The starting design is a 69-residue minibinder that lays two helices and their connecting loop against a phage tail assembly protein from Hyphomicrobiales.

Target, possibly one domain of the protein: MSDDEDKKQPDMRAEAKITLDFPIEVEGQKYSSLTMRRPKTKDSKKAAKFKGHDADRGVLLLADLCGVAPNVIDELDEYDAKKLGDQLDAFRGGQSS

Starting binder: PRRSEIRRIINILEYLLRRARDNGDDDDDRMTEDEIVDFALDMAGPDSSVSRSDARRLYREVARELDAQ

Modelled complex:
Amino acid sequence: MSDDEDKKQPDMRAEAKITLDFPIEVEGQKYSSLTMRRPKTKDSKKAAKFKGHDADRGVLLLADLCGVAPNVIDELDEYDAKKLGDQLDAFRGGQSS
Amino acid sequence: PRRSEIRRIINILEYLLRRARDNGDDDDDRMTEDEIVDFALDMAGPDSSVSRSDARRLYREVARELDAQ
């Protein structure tokens, strides 16, 4: 029959604020939240130009969307990094698991 | 301000250079200076006041500092 009719609504905002449960300090600057802009296809294509590990491509994409240098993303607690990944999925419409 | 913009670009360049050096034994797969500079400028965005010439200068300073480690 048809696909599952219970579709998740994408996050329709132009950006979203992610509060960090484990704030960090990088080069004297404190981060307690990050603001991620809604991605376009060109953003993912830019990150894909990096010649290296897939994990670094992911870091570069998140850094670009949040307007920070990638070393800030590297310093995040993994719990908060997962929140960034979840927000990215929400912008993309989220896949049912 | 311009100082925080320069710091962000330096951090992008350092990140890319460290990761490119992790792939250093594969010359055909290694990102070139031009590729790294262009990537960092793209991340800084079209409204950045940092010129390509400035980014290349910063690249060379970062590369020198990493070589001294």

The binder's first helix runs from the target's Ala69 and Pro70 toward Asp56. Its second helix covers the target's Lys46, Phe50 and Leu60, and its loop passes the target's Lys51. All structures and effects here are computed rather than measured, with each effect resting on how a structure prediction model rates the interface. Each round alters the current lead, initially this design, and only changes with a positive effect carry forward.

## Round 1

The binder's Ile12 touches the target's Ala69 and Pro70, its Arg19 lies on Phe50 and forms salt bridges with Asp56 and Asp74, and its Asp29 grazes Lys51. What does Ile12Val/Arg19Leu/Asp29Gly do?

The predicted effect is strongly negative. Val12 reaches only Pro70, and Leu19 packs without salt bridges. Either loss may contribute, as may a more flexible loop.

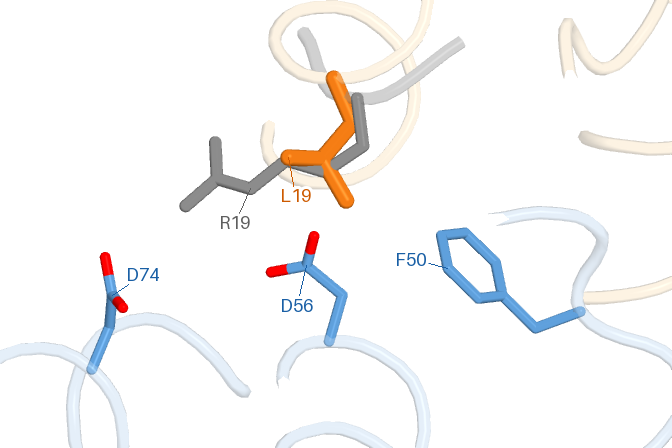
Arg19Leu beside the target's Phe50, Asp56 and Asp74, with the old side chain gray, the new one orange and target residues blue. Throughout, dashed lines are the polar contacts of just the one model drawn; some don't hold up in repeat predictions, and the text doesn't count them.

## Round 2

The binder's Asn11 hydrogen-bonds to the target's Glu27, while its Phe39 and Met43 cover the patch around Leu60. How does Asn11His/Phe39Glu/Met43Ile fare?

The prediction is strongly negative, and the binder cannot be placed reliably. Putting a charge on a hydrophobic patch is a plausible cause, though it is not isolated.

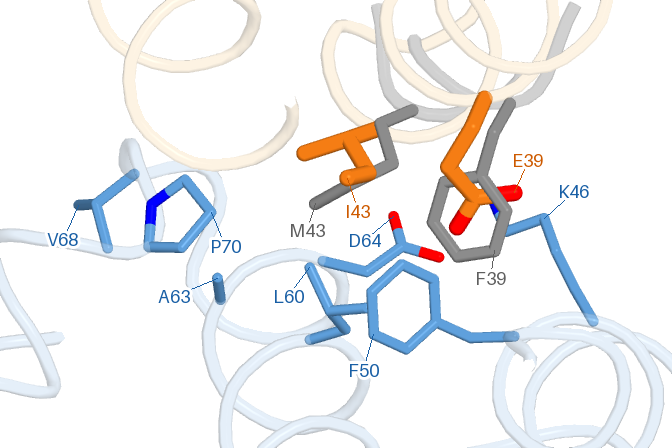
Met43Ile and Phe39Glu near the target's Phe50, Leu60 and Ala63.

## Round 3

Now take Arg7Phe/Phe39Leu/Asp42Leu. The binder's Arg7 brushes the target's Glu27, its Phe39 spans Lys46, Ala47, Lys49, Phe50 and Leu60, and its Asp42 meets Lys46. Which way does this go?

It comes out negative. Leu42 packs against Lys46 and Lys49, Phe7 finds no lasting partner, and Leu39 keeps only Lys49 and Phe50. Reduced coverage may be part of the cost.

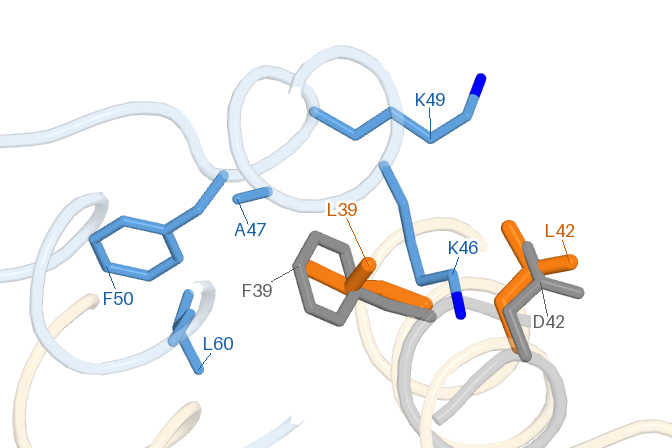
Phe39Leu and Asp42Leu with the target's Lys46, Lys49 and Phe50.

## Round 4

In the binder's loop, Met31 rests against the target's Phe50 and Lys51. What follows from Met31Asp?

A large negative effect is predicted. Asp31 holds no steady contact, probably because a short, charged side chain cannot replace methionine's nonpolar reach.

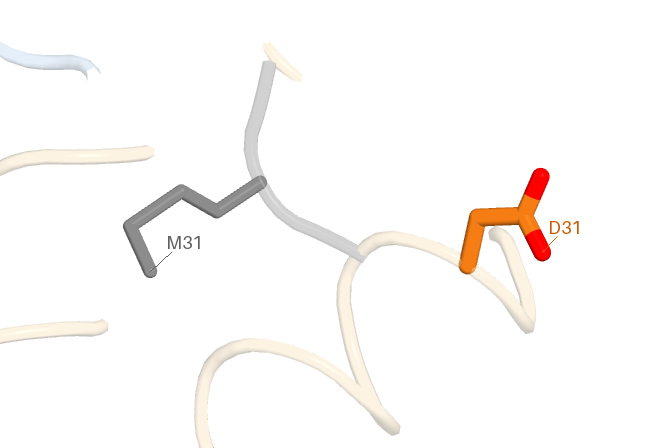
Met31Asp, with the old binder laid onto the new pose.

## Round 5

The binder's Tyr15 hydrogen-bonds to the target's Asp56 and lies against Val59, Leu60 and Pro70. What happens with Tyr15Trp?

The predicted effect is negative. Trp15 bonds to the target's Asp74 instead and touches more residues, but the binder's Ile12, Glu35 and Asp42 each lose an interaction. The larger ring may shift the whole fit.

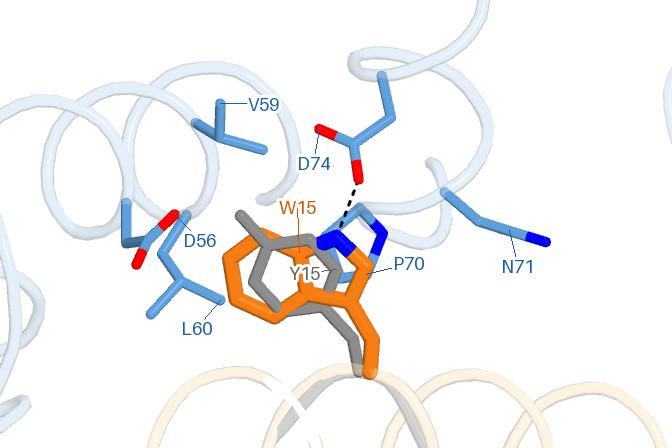
Tyr15Trp among the target's Asp56, Leu60, Pro70 and Asp74.

## Round 6

Asp25, in the binder's loop, has no regular partner on the target. Does Asp25Leu make a difference?

It does: the predicted effect is positive, and this becomes the current lead. Leu25 settles against the target's Lys51, likely using the hydrocarbon stretch that lysine offers below its charged tip.

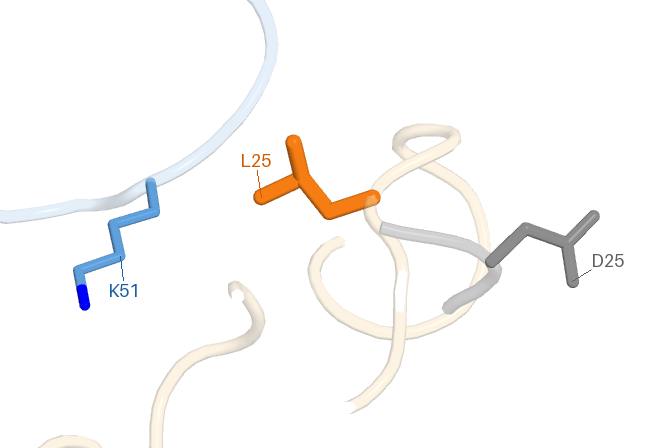
Asp25Leu beside the target's Lys51, with the old binder laid onto the new pose.

## Round 7

The binder's Arg19 sits on the target's Phe50 and pairs with Asp56 and Asp74. What should we expect of Arg19Tyr?

The result is negative. Tyr19 hydrogen-bonds to the target's His53, but the salt bridges go, and the binder's Asn23 and Leu25 release Lys51. A rigid ring may crowd this target loop.

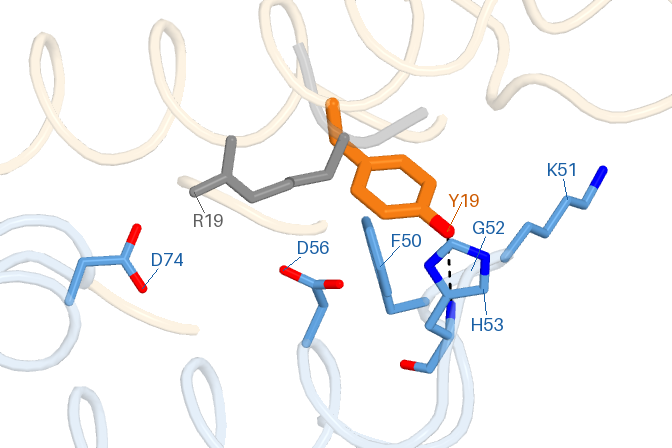
Arg19Tyr with the target's Phe50, His53, Asp56 and Asp74.

## Round 8

The binder's Asn11 bonds to the target's Glu27, its Arg30 skims Lys51, and its Asp42 contacts Lys46. Where does Asn11Val/Arg30Gln/Asp42Pro take us?

To a strongly negative prediction, with no dependable binding arrangement. Proline may disrupt the second helix, and valine's side chain cannot hydrogen-bond, but neither can be singled out.

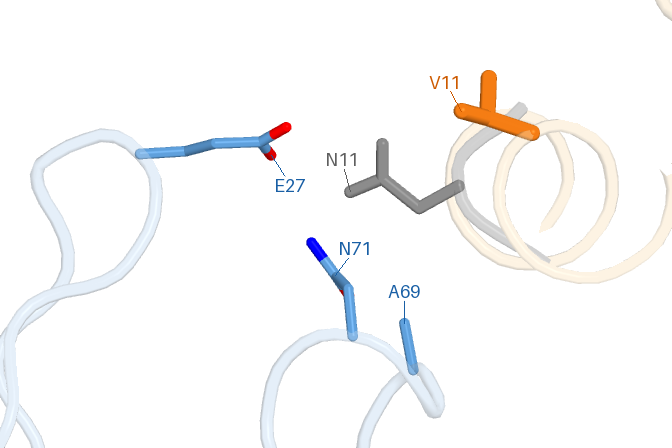
Asn11Val near the target's Glu27, Ala69 and Asn71, with the variant laid onto the earlier pose.

## Round 9

On the binder's second helix, Glu35 forms a salt bridge with the target's Lys51. What comes of Glu35Asn?

The predicted effect is large and negative. Asn35 has no stable contact, and contacts along the first helix rearrange, suggesting that the bridge helps position the binder.

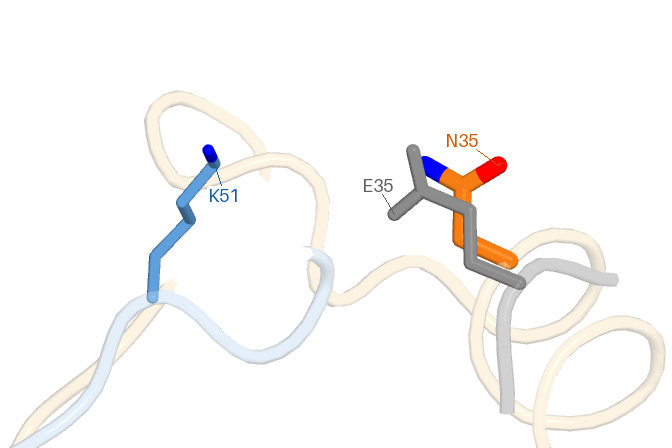
Glu35Asn and the target's Lys51.

## Round 10

And what if Glu35His replaces that same partner of the target's Lys51?

This too is strongly negative. His35 touches the target's Phe50 but forms no bridge. Together, the two replacements point to a need for negative charge within reach of Lys51.

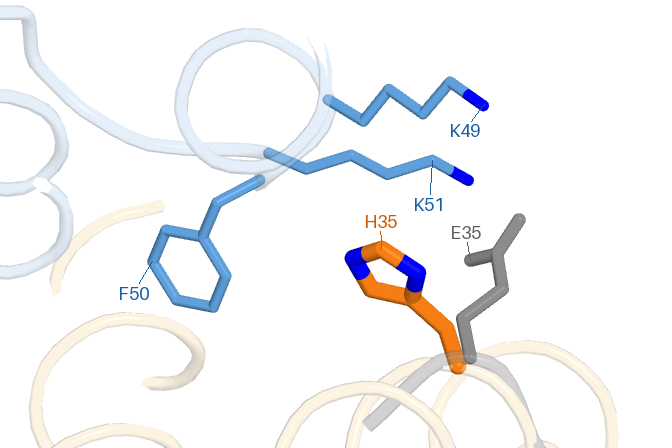
Glu35His near the target's Lys49, Phe50 and Lys51.

## Round 11

In the current lead, Phe39 covers the target's Lys46, Lys49, Phe50 and Leu60. How does Phe39Met compare?

The predicted effect is about neutral, so Phe39 stays. Met39 touches only Lys49 and Phe50, and the contacts do not explain why this costs so little.

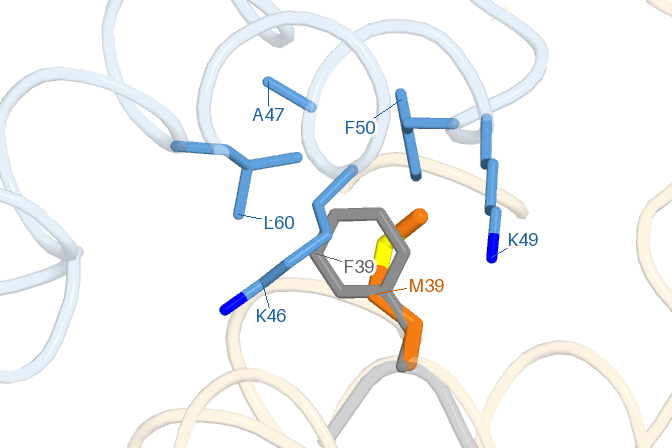
Phe39Met with the target's Lys46, Lys49, Phe50 and Leu60.

## Round 12

The binder's Met43 nestles against the target's Leu60, Ala63 and Asp64. What does Met43Phe bring?

It brings a negative predicted effect. Phe43 also reaches the target's Pro70, but the binder's Ile12 loses that contact and its Phe39 leaves Lys46. The ring may displace its neighbors.

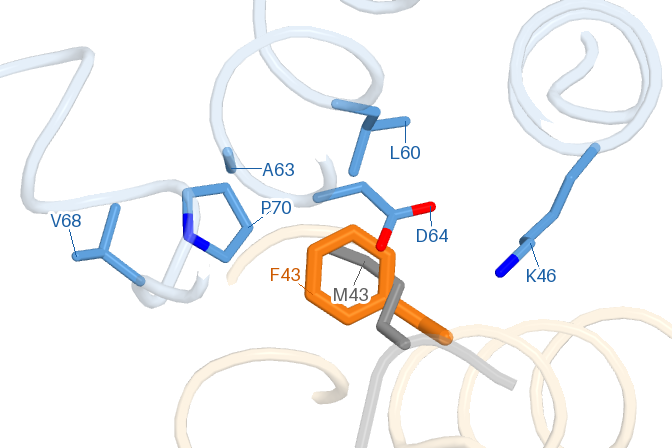
Met43Phe among the target's Leu60, Ala63, Asp64 and Pro70.

## Round 13

Thr32, in the binder's loop, makes no consistent target contact. Does Thr32Ser matter?

The prediction is essentially unchanged, and Thr32 remains. Ser32 is similarly unengaged, which fits a conservative swap outside the interface.

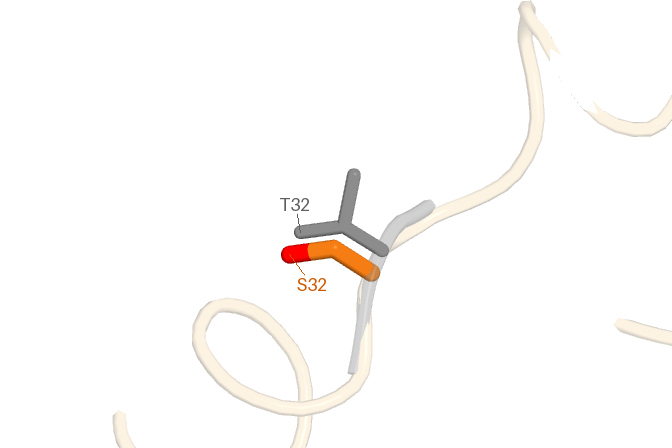
Thr32Ser, with no target residue close enough to draw.

## Round 14

On the binder's first helix, Arg7 only just reaches the target's Glu27. What about Arg7Tyr?

Here the effect is negative. Tyr7 makes no persistent contact, and with so little lost, the interface offers no clear explanation.

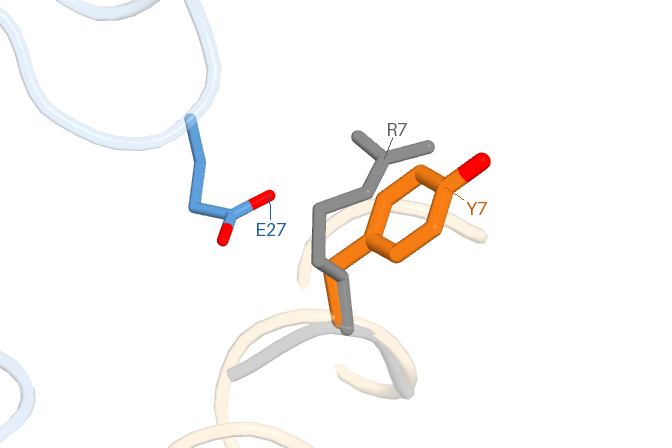
Arg7Tyr and the target's Glu27.

## Round 15

Next door, the binder's Arg8 leans on the target's Gly67. How does Arg8His turn out?

The predicted effect is strongly positive, and His8 joins Leu25 in the current lead. It lies against the target's Val68 and Ala69, where a compact ring probably suits the nonpolar surface better than a long, charged chain.

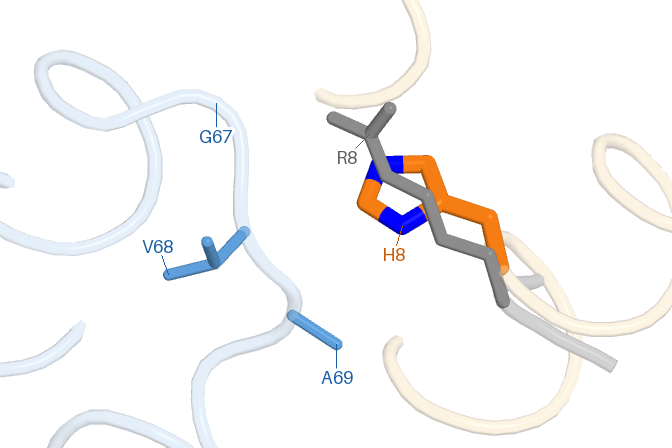
Arg8His beside the target's Gly67, Val68 and Ala69.

## Round 16

The binder's Arg19 pairs with the target's Asp56, its Asp22 grazes His53, and its Asn23 bonds to the Lys51 backbone. What is the effect of Arg19Ala/Asp22Ser/Asn23Ala?

It is positive, and all three changes enter the current lead. Ala19 touches the target's Phe50 and Asp56, Ser22 makes a backbone hydrogen bond to His53, and Ala23 meets Gly52. Small residues may let the helix settle against this loop. No single change earns the credit, but Arg19's salt bridge is dispensable in this combination.

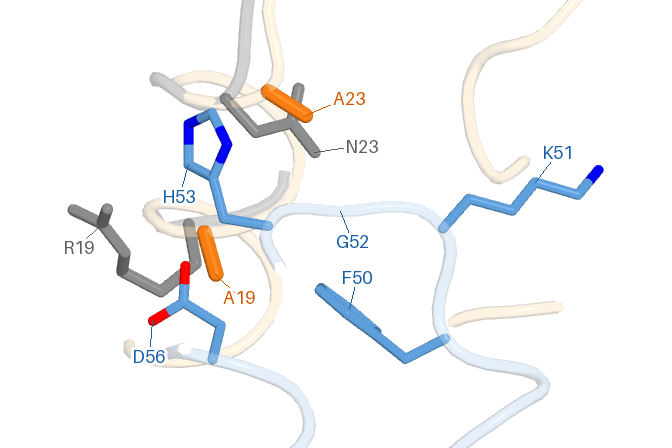
Arg19Ala and Asn23Ala with the target's Phe50, Gly52, His53 and Asp56.

## Round 17

Consider Asn11Asp/Asp29Gly/Phe39Met. The binder's Asn11 bonds to the target's Glu27, its Asp29 brushes Lys51, and its Phe39 covers Lys46, Phe50 and Leu60. What happens?

The prediction is negative. Asp11 sits near the like-charged Glu27, Gly29 has no steady partner, and Met39 touches Lys49 and Phe50. Since Phe39Met alone was neutral earlier, charge repulsion or a looser loop seems likelier to be responsible.

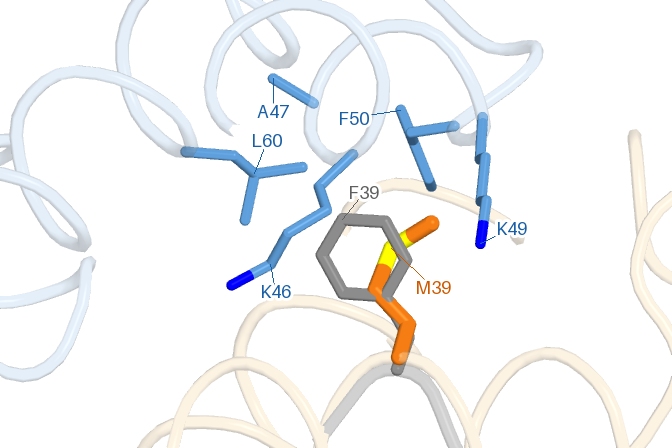
Phe39Met near the target's Lys46, Lys49, Phe50 and Leu60.

## Round 18

The binder's Ala23 rests on the target's Gly52. Which way does Ala23Gln move things?

The predicted effect is negative. Gln23 hydrogen-bonds to the target's His53, while the binder's Ser22 loses its own bond there. The new bonds may not repay that loss and the cost of ordering a long side chain.

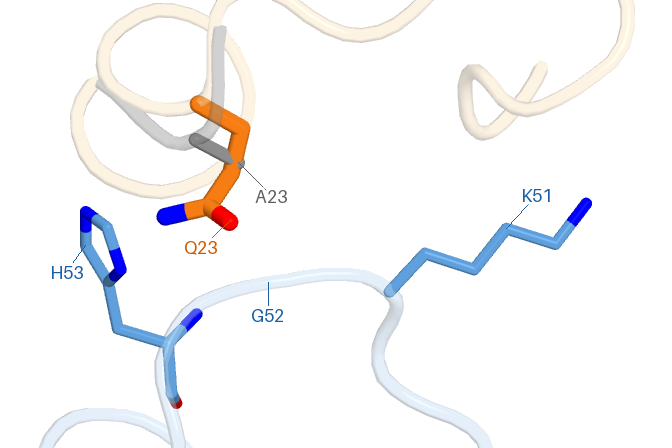
Ala23Gln beside the target's Lys51, Gly52 and His53.

## Round 19

The binder's Asp42 now forms a salt bridge with the target's Lys46 and sits near its Asp64. What does Asp42Asn do?

The outcome is roughly neutral, so Asp42 is kept. Asn42 hydrogen-bonds to Lys46, and relief from repulsion may offset the lost bridge.

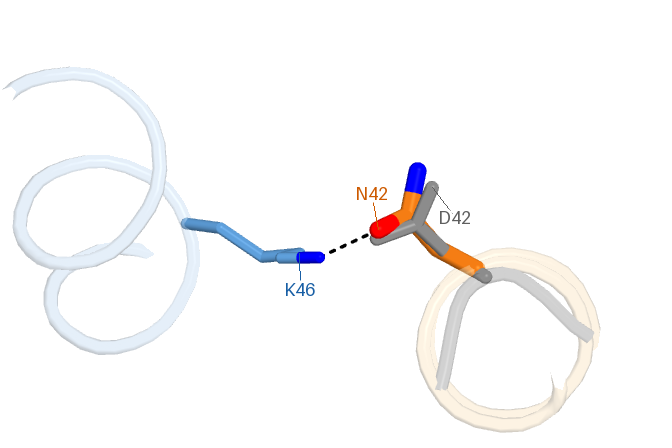
Asp42Asn and the target's Lys46.

## What the target wants

The best design carries Arg8His/Arg19Ala/Asp22Ser/Asn23Ala/Asp25Leu. Its interface is confidently modelled, and the predicted effect relative to the start is strongly positive.

Final binder: PRRSEIRHIINILEYLLRAARSAGLDDDDRMTEDEIVDFALDMAGPDSSVSRSDARRLYREVARELDAQ

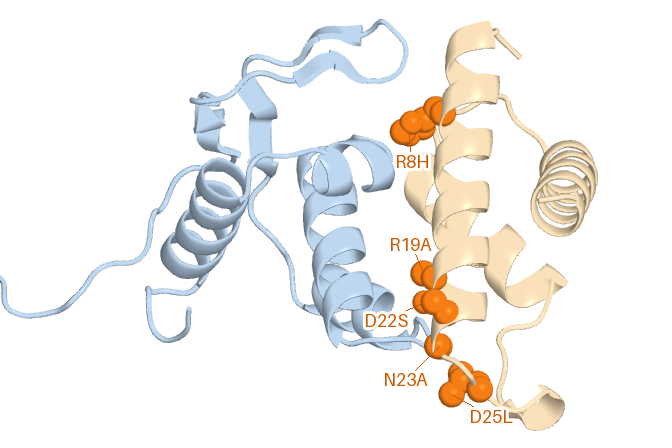
The final complex, with the target pale blue, the binder pale orange and the changed side chains as orange spheres.

The predictions favor a hydrophobic core in which the binder's Ile12, Tyr15, Leu16, Met31, Phe39 and Met43 cover the target's Phe50, Leu60 and Pro70, with methionine tolerated at 39. The target's Lys51 is best served by both charge and packing, from the binder's Glu35, Met31 and Leu25. At the edges, the predictions favor histidine at binder position 8 and small residues together at 19, 22 and 23. Asn11 keeps its bond to the target's Glu27, though it was never changed alone, and binder position 42 accepts aspartate or asparagine.

They disfavor removing the charge at binder position 35, placing aspartate at 31, introducing bulkier rings at 15 or 43, and using tyrosine at 7 or 19 or glutamine at 23. Several of those side chains gain contacts while others are lost nearby, so a change is best judged by the fit of the whole interface.